Shaping a nanobody against a Bacteroidia nucleotidyl transferase domain

A phenylalanine on a helix, flanked by a proline and a nearby methionine, marks the site considered here on a polymerase nucleotidyl transferase domain-containing protein from Bacteroidia. All structures and binding outcomes below are computed predictions, with no experimental measurements behind them.

Target sequence: MLKKEDYIRQLTACKQQLMQKFGLRSIRLFGSVARGDNHEGSDLDVCVETETPNPFLLMDLKEELENMFKHSVDIVRYRERMNPYLRQQIEKEGIYV

Starting nanobody: EVQLVESGGGLVQPGGSLTLSCAASGFTIYPNSMAWYRQAPGKKRELVAGIDDEGDIFYMDSVKGRFTISRDNAKNSVYLQMNSLRAEDTAVYYCAALLRDPRSPYRFKAYWGQGTLVTVSS

Computed backbone of the complex, before any changes:
């Protein structure tokens, strides 16, 4: 089972490639992995800022990360107008890669 | 049950045109995000064109000016008009829909059709 540090190490190794390919300005982990309380079968929750609001790039990124980690990955695009509770949680517990 | 059925593929000469259609059932295409992807043999599936839930349209660079995505909400269908076809456009073309995951309003689930083959003979 991968822990927070494992995810950060692997994502850091390919960060520049991911950011160029998918038009990302930032990558953050949040949720159970970021809190350190993930279990076997937990999703990886990832928040990104993007150059454009193209949702299809997010679906492609999700697929690429699921292939990398071999389990479910959820992608959320950071927006100032997003759900304020989710935004606050990401800002509080989010870990930049 | 969500279903996407593609049609309109076939064999065409370089420089030719085809119109692909995607009939959706089990959901309404408006206002959901709809897209065309393609997969050539031995290659990864790639986005060709999409219409997002705000009506913004996206194209991959190599098809801009040649392909046009559109939708007809009354027929619950999405189309891809392909002009000036090239050998590198040969692929199976898939219709995709991004629907909201019922577990979370910010998560999406992708649904795929079975594909329609486009062959551009050289």
């Amino acid at each position: 089972m991968l822990k927070k540090e494992d995810y950060i190490r692997q994502l850091t190794a390919c960060k520049q490639q991911l950011m160029q390919k998918f038009g990302l300005r930032s990558i953050r982990l949040f949720g159970s992995v970021a809190r350190g309380d993930n279990h076997e079968g937990s999703d990886l929750d990832v928040c990104v800022e993007t150059e454009t609001p193209n949702p299809f790039l997010l679906m492609d990124l999700k697929e690429e990360l699921e292939n990398m980690f071999k389990h479910s990955v959820d992608i959320v695009r950071y927006r100032e107008r997003m759900n304020p509770y989710l935004r606050q949680q990401i800002e509080k517990e989010g870990i930049y890669v | 049950e969500v279903q996407l059925v593609e049609s309109g593929g076939g064999l065409v000469q370089p420089g030719g045109s085809l119109t692909l259609s995607c009939a959706a059932s089990g959901f309404t295409i408006y206002p959901n995000s709809m897209a065309w992807y393609r997969q050539a043999p031995g290659k990864k599936r790639e986005l060709v064109a999409g219409i997002d839930d705000e009506g913004d349209i996206f194209y991959m660079d190599s098809v801009k000016g040649r392909f046009t995505i559109s939708r007809d909400n009354a027929k619950n269908s999405v189309y891809l008009q392909m002009n000036s076809l090239r050998a590198e456009d040969t692929a199976v073309y898939y219709c995709a829909a991004l629907l909201r995951d019922p577990r979370s309003p910010y998560r999406f689930k992708a649904y795929w059709g079975q594909g329609t083959l486009v062959t551009v003979s050289s």

Numbering runs sequentially along each chain. Initially, nanobody Ser33, Ala35, Leu47, Phe58 and Leu98 surround that phenylalanine, Phe56. Framework Tyr37 hydrogen-bonds to target Asp60, and CDR3 Arg107 forms salt bridges with target Asp45 and Asp74. Each design alters the best nanobody so far, the incumbent, and is compared with it.

The first design makes Thr28Ser, at a CDR1 position without steady target contact. Predicted binding is essentially unchanged, and the incumbent stays. Serine also finds no partner, so the lost methyl group probably matters little.

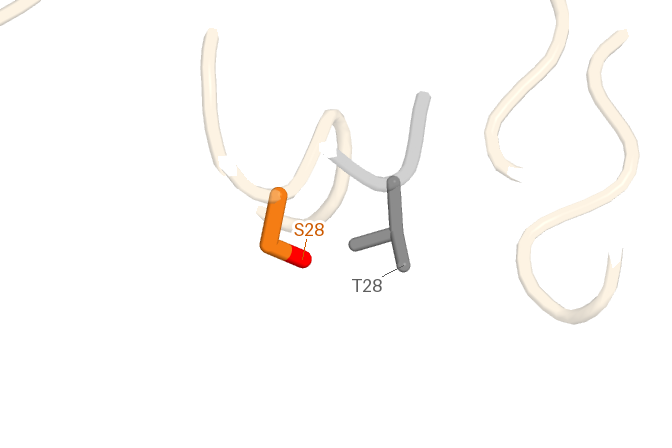
Thr28Ser, with the old side chain gray and the new orange; target residues, blue in other close-ups, are too distant to appear. Dashes in these pictures mark polar contacts in a single prediction; the text counts only contacts that most of the models share.

Ala35Met lengthens a CDR1 side chain that lies against target Phe56. The modelled interaction gets weaker. No reliable binding arrangement emerges, perhaps because methionine takes space the ring needs.

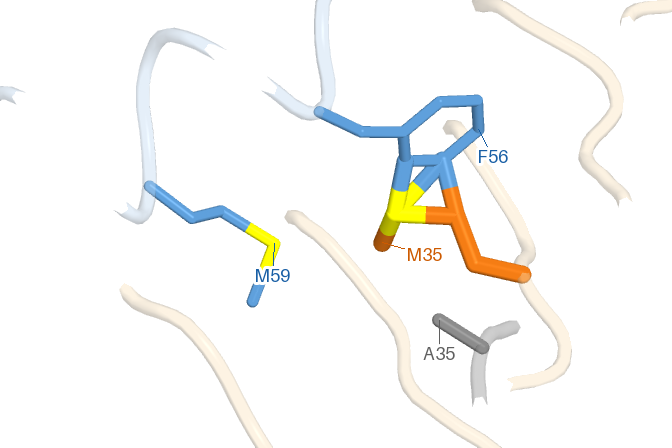
Ala35Met beside target Phe56 and Met59.

Met34Tyr and Asp52Thr come together, changing a CDR1 residue that grazes target Phe56 and a CDR2 residue against target Pro55. Predicted affinity rises, and both are kept. The contacts stay the same. An uncharged threonine may suit the nonpolar proline better than aspartate does, but neither substitution is tested alone.

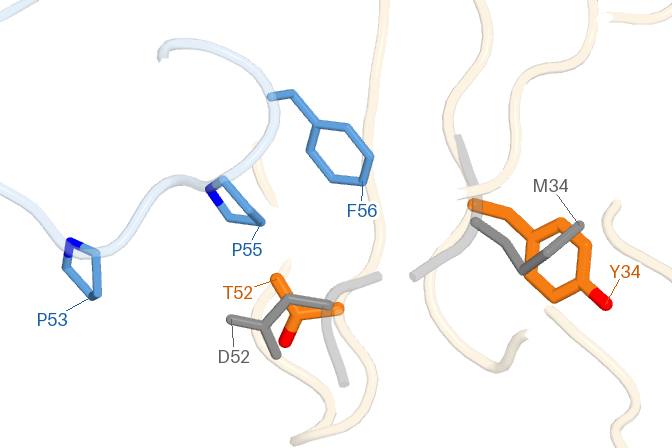
Asp52Thr and Met34Tyr with target Pro53, Pro55 and Phe56.

Tyr106Ile replaces a CDR3 ring touching target Val76, Asn83 and Leu86. It is predicted to be harmless but no improvement, and is not adopted. Isoleucine still reaches Val76 and Leu86, suggesting that nonpolar contact suffices here.

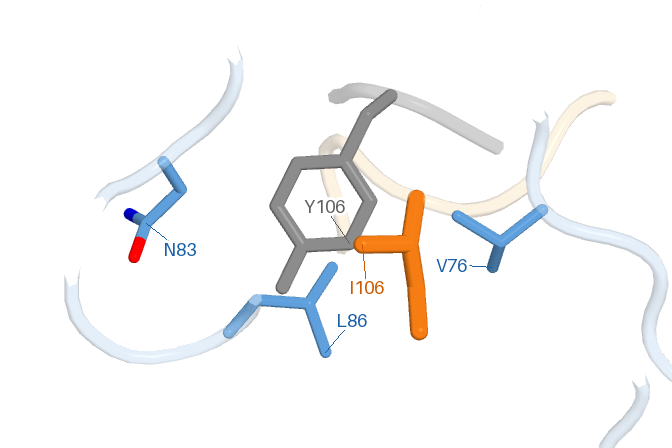
Tyr106Ile with target Val76, Asn83 and Leu86.

Thr52Val exchanges a hydroxyl for a methyl beside target Pro55. Predicted affinity holds about level, so threonine stays. Valine and nanobody Tyr37 both gain contact with target Phe56, while nanobody Phe108 leaves target Leu58. The hydroxyl seems dispensable.

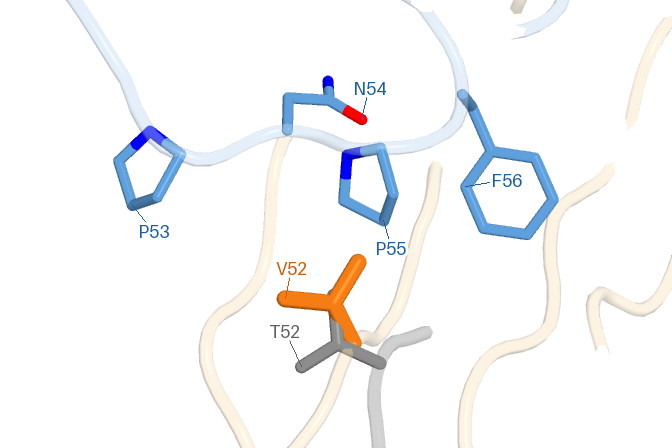
Thr52Val with target Pro53, Asn54, Pro55 and Phe56.

The next design combines Gly50Val, Phe58Leu and Leu98Ile. In CDR2, Gly50 grazes target Phe56 and Phe58 meets target Asn54; in CDR3, Leu98 touches target Pro55, Phe56 and Met59. Predicted binding is greatly reduced, and the nanobody cannot be placed reliably. Valine may crowd Phe56, though any of the three could be responsible.

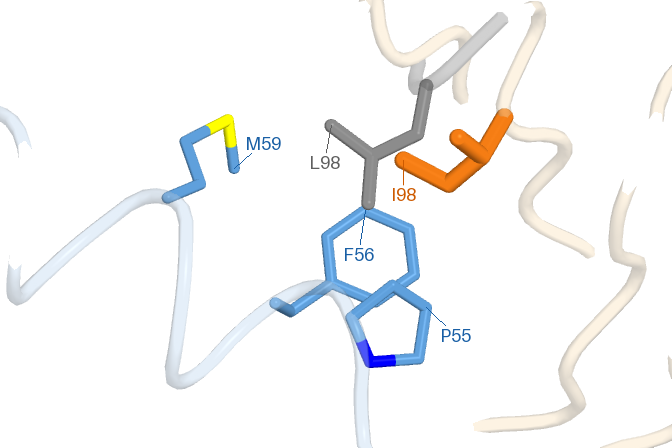
Leu98Ile with target Pro55, Phe56 and Met59.

Ala96Gly removes a CDR3 methyl group that brushes target Met59. Predicted affinity falls. Glycine makes no lasting contact, and its flexibility may loosen the base of the loop.

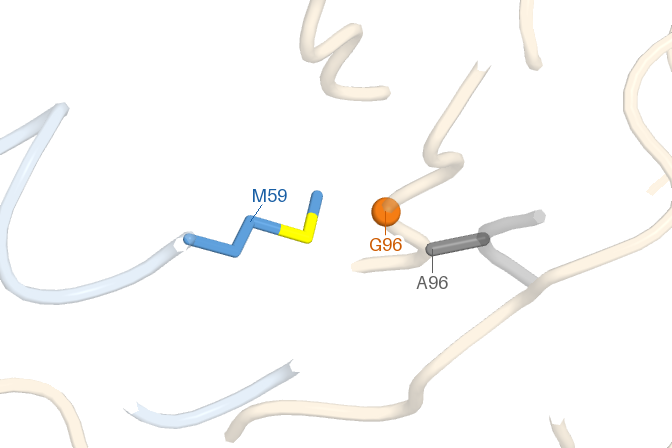
Ala96Gly near target Met59.

Ala35Pro and Leu98Trp alter two neighbors of target Phe56, the leucine also touching Pro55 and Met59. The pair is predicted to be harmful, leaving the binding geometry uncertain. Proline could distort its strand, tryptophan could overfill the space, or both.

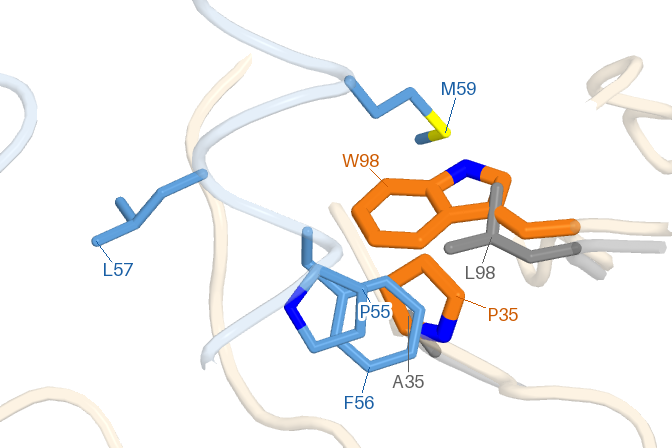
Leu98Trp and Ala35Pro laid onto the earlier pose, with target Pro55, Phe56, Leu57 and Met59.

Asp53Glu, Tyr106Ile and Arg107Gly follow. CDR2 Asp53 has no steady partner, Tyr106 touches target Val76, Asn83 and Leu86, and Arg107 pairs with target Asp45 while resting against Asp74. The modelled interaction gets stronger, and all three enter the incumbent. Glu53 and Gly107 make no stable contacts, but Ile106 moves to target Leu58, Lys62 and Ile75. Nanobody Pro105 gains target Asp74, Phe108 trades target Leu58 for Pro55, and Leu98 and Ala110 leave target Met59. Since Tyr106Ile alone made no difference, glycine may be letting the loop settle differently, although its part is not isolated.

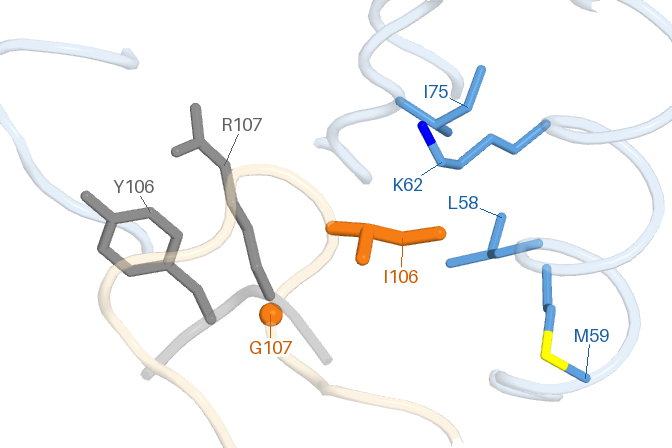
Tyr106Ile and Arg107Gly with target Leu58, Met59, Lys62 and Ile75, the old binder laid onto the new pose.

Phe108Gln puts an amide in place of a CDR3 ring lying against target Pro55 and Met59. Predicted affinity falls sharply. Glutamine only skims target Met59 and Lys62, and the nanobody shifts. Its Glu54 gains a salt bridge to target Arg79, but Tyr37 loses target Asp60 and Leu47 loses target Phe56. The ring probably anchors the loop on nonpolar surface.

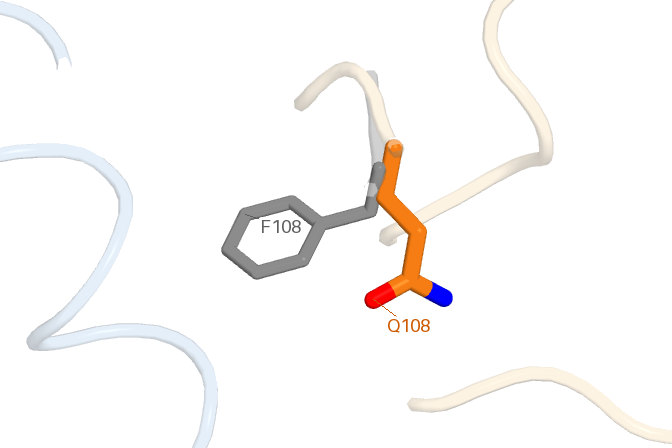
Phe108Gln, the old binder laid onto the new pose, with no target residue near enough to draw.

Tyr34Met and Ile106Asp change a residue grazing target Phe56 and another touching target Leu58, Lys62 and Ile75. Predicted binding is reduced. In a shifted complex, Asp106 forms a salt bridge with target Arg79, hydrogen-bonds to the Asn83 backbone and meets Met82 and Leu86. These gains may not repay the lost packing, including that of nanobody Phe108 on target Pro55, though the reversion at 34 could also contribute.

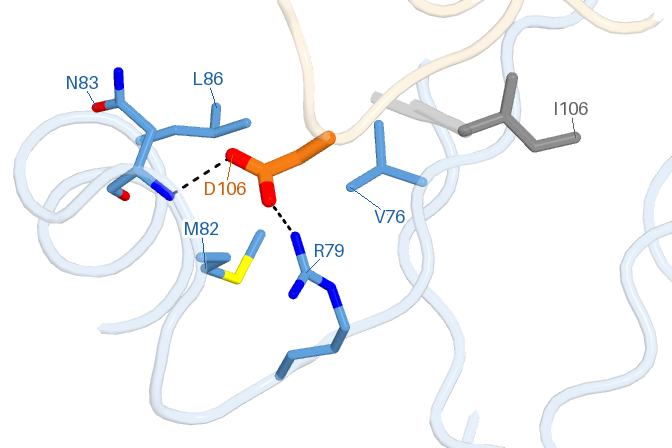
Ile106Asp with target Arg79, Met82, Asn83 and Leu86, the old binder laid onto the new pose.

Ala35Tyr and Pro105Tyr place aromatic rings at positions touching target Phe56 and Asp74, respectively. The modelled interaction gets much weaker, with no dependable pose. Crowding at 35 is plausible, but losing proline's restraint on CDR3 may matter too.

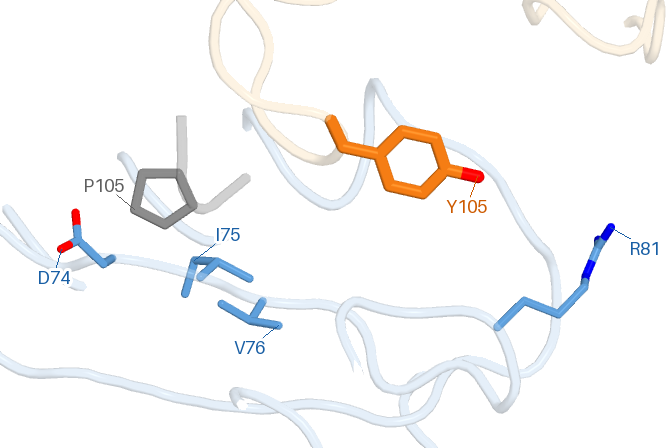
Pro105Tyr laid onto the earlier pose, with target Asp74, Ile75, Val76 and Arg81.

Ile106Tyr restores the original residue where isoleucine meets target Leu58, Lys62 and Ile75. This is predicted to be harmful. Tyrosine lies instead against target Phe30, Val76 and Leu86. Nanobody Leu98 and Ala110 regain target Met59, while Pro105 and Phe108 lose target Asp74 and Pro55, respectively. Isoleucine's advantage thus appears to depend on the substitutions that accompanied it.

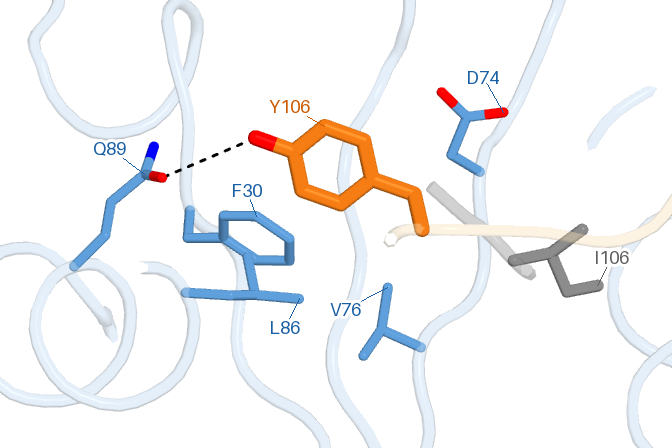
Ile106Tyr with target Phe30, Val76 and Leu86, the old binder laid onto the new pose.

Ala35Phe, on its own, replaces the methyl against target Phe56 with a benzyl group. Predicted affinity drops steeply, and no trustworthy complex results. Every replacement tried at 35 is larger than alanine, so lack of room is the simplest reading.

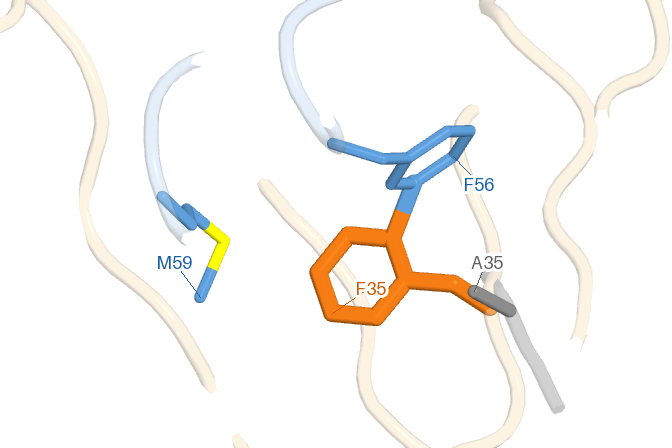
Ala35Phe beside target Phe56 and Met59.

Leu99Arg, Ile106Tyr and Phe108Glu all fall in CDR3. Leu99 has no steady partner, Ile106 touches target Leu58, Lys62 and Ile75, and Phe108 touches target Pro55 and Met59. The combination is predicted to be very harmful. Tyr106 returns to target Val76 and Leu86, and neither charged residue engages the target. This fits a need for nonpolar bulk at 108 without isolating it.

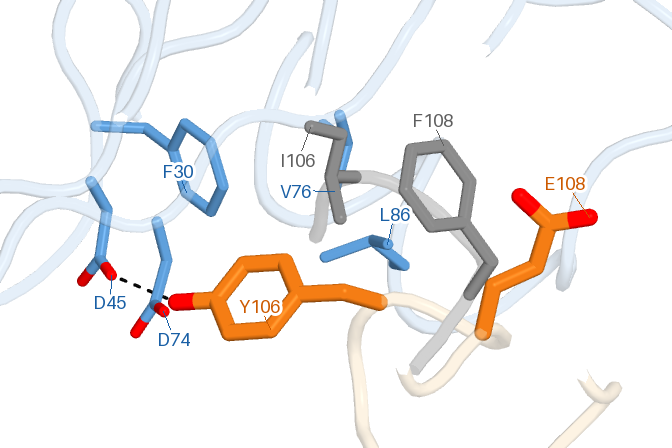
Ile106Tyr and Phe108Glu with target Phe30, Asp45, Asp74, Val76 and Leu86, the old binder laid onto the new pose.

Gly50Leu adds a side chain where glycine just reaches target Phe56. Predicted binding is greatly reduced, and the nanobody's placement becomes uncertain. As in the design containing Val50, added bulk probably obstructs the ring.

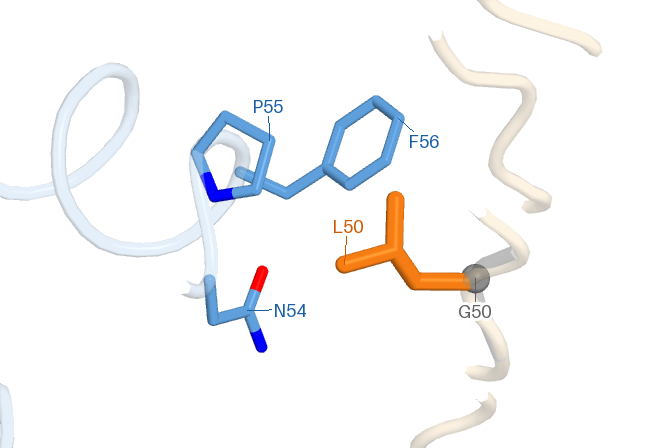
Gly50Leu laid onto the earlier pose, with target Asn54, Pro55 and Phe56.

Leu98Ala shortens a side chain touching target Pro55 and Phe56. Predicted binding is improved, and this design becomes the incumbent. Alanine keeps both contacts as the nanobody shifts. Its Tyr37 gives up target Met59 and the Asp60 hydrogen bond for Phe56, its Thr52 meets target Asn54, and its Glu54 meets the target's own Thr52. The smaller side chain may let Phe56 seat more comfortably.

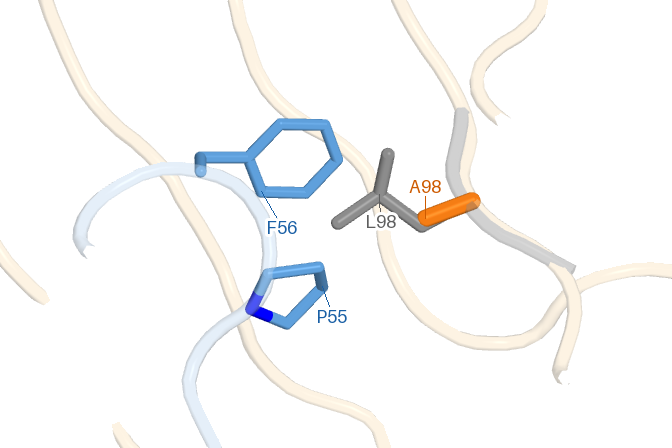
Leu98Ala with target Pro55 and Phe56.

This design is the best overall, with predicted binding far better than at the start. It carries Met34Tyr, Asp52Thr, Asp53Glu, Leu98Ala, Tyr106Ile and Arg107Gly.

Final nanobody: EVQLVESGGGLVQPGGSLTLSCAASGFTIYPNSYAWYRQAPGKKRELVAGITEEGDIFYMDSVKGRFTISRDNAKNSVYLQMNSLRAEDTAVYYCAAALRDPRSPIGFKAYWGQGTLVTVSS

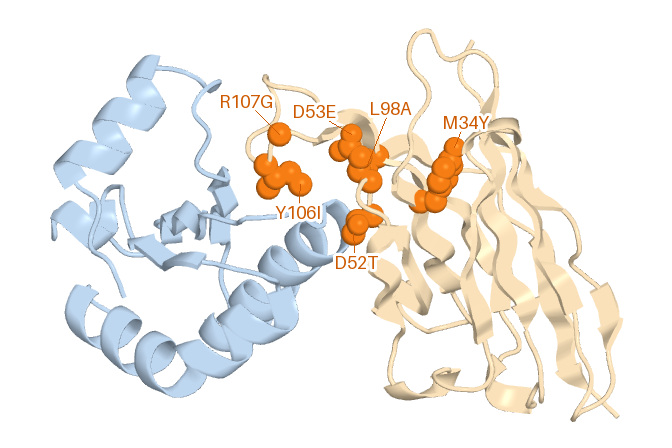
The final complex, with the target pale blue, the nanobody pale orange and side chains that differ from the start as orange spheres.

The predictions favor a binder that encloses target Phe56 while leaving it room. In the confidently modelled final complex, nanobody Ser33, Ala35 and Ala98 provide small contacting side chains, and Tyr37, Leu47 and Phe58 provide larger walls. Nanobody Phe108 covers target Pro53 and Pro55, Ala110 meets target Met59, and Lys44 pairs with target Glu63. The CDR3 backbone hydrogen-bonds to target Arg77 and Arg79.

On the nanobody, the favored choices are alanine at 35, 96 and 98, glycine at 50, threonine or valine at 52, phenylalanine at 108, and isoleucine at 106 in the company of Glu53 and Gly107. The predictions argue against bulk at 35 or 50, glycine at 96, and polar or charged replacements for the ring at 108.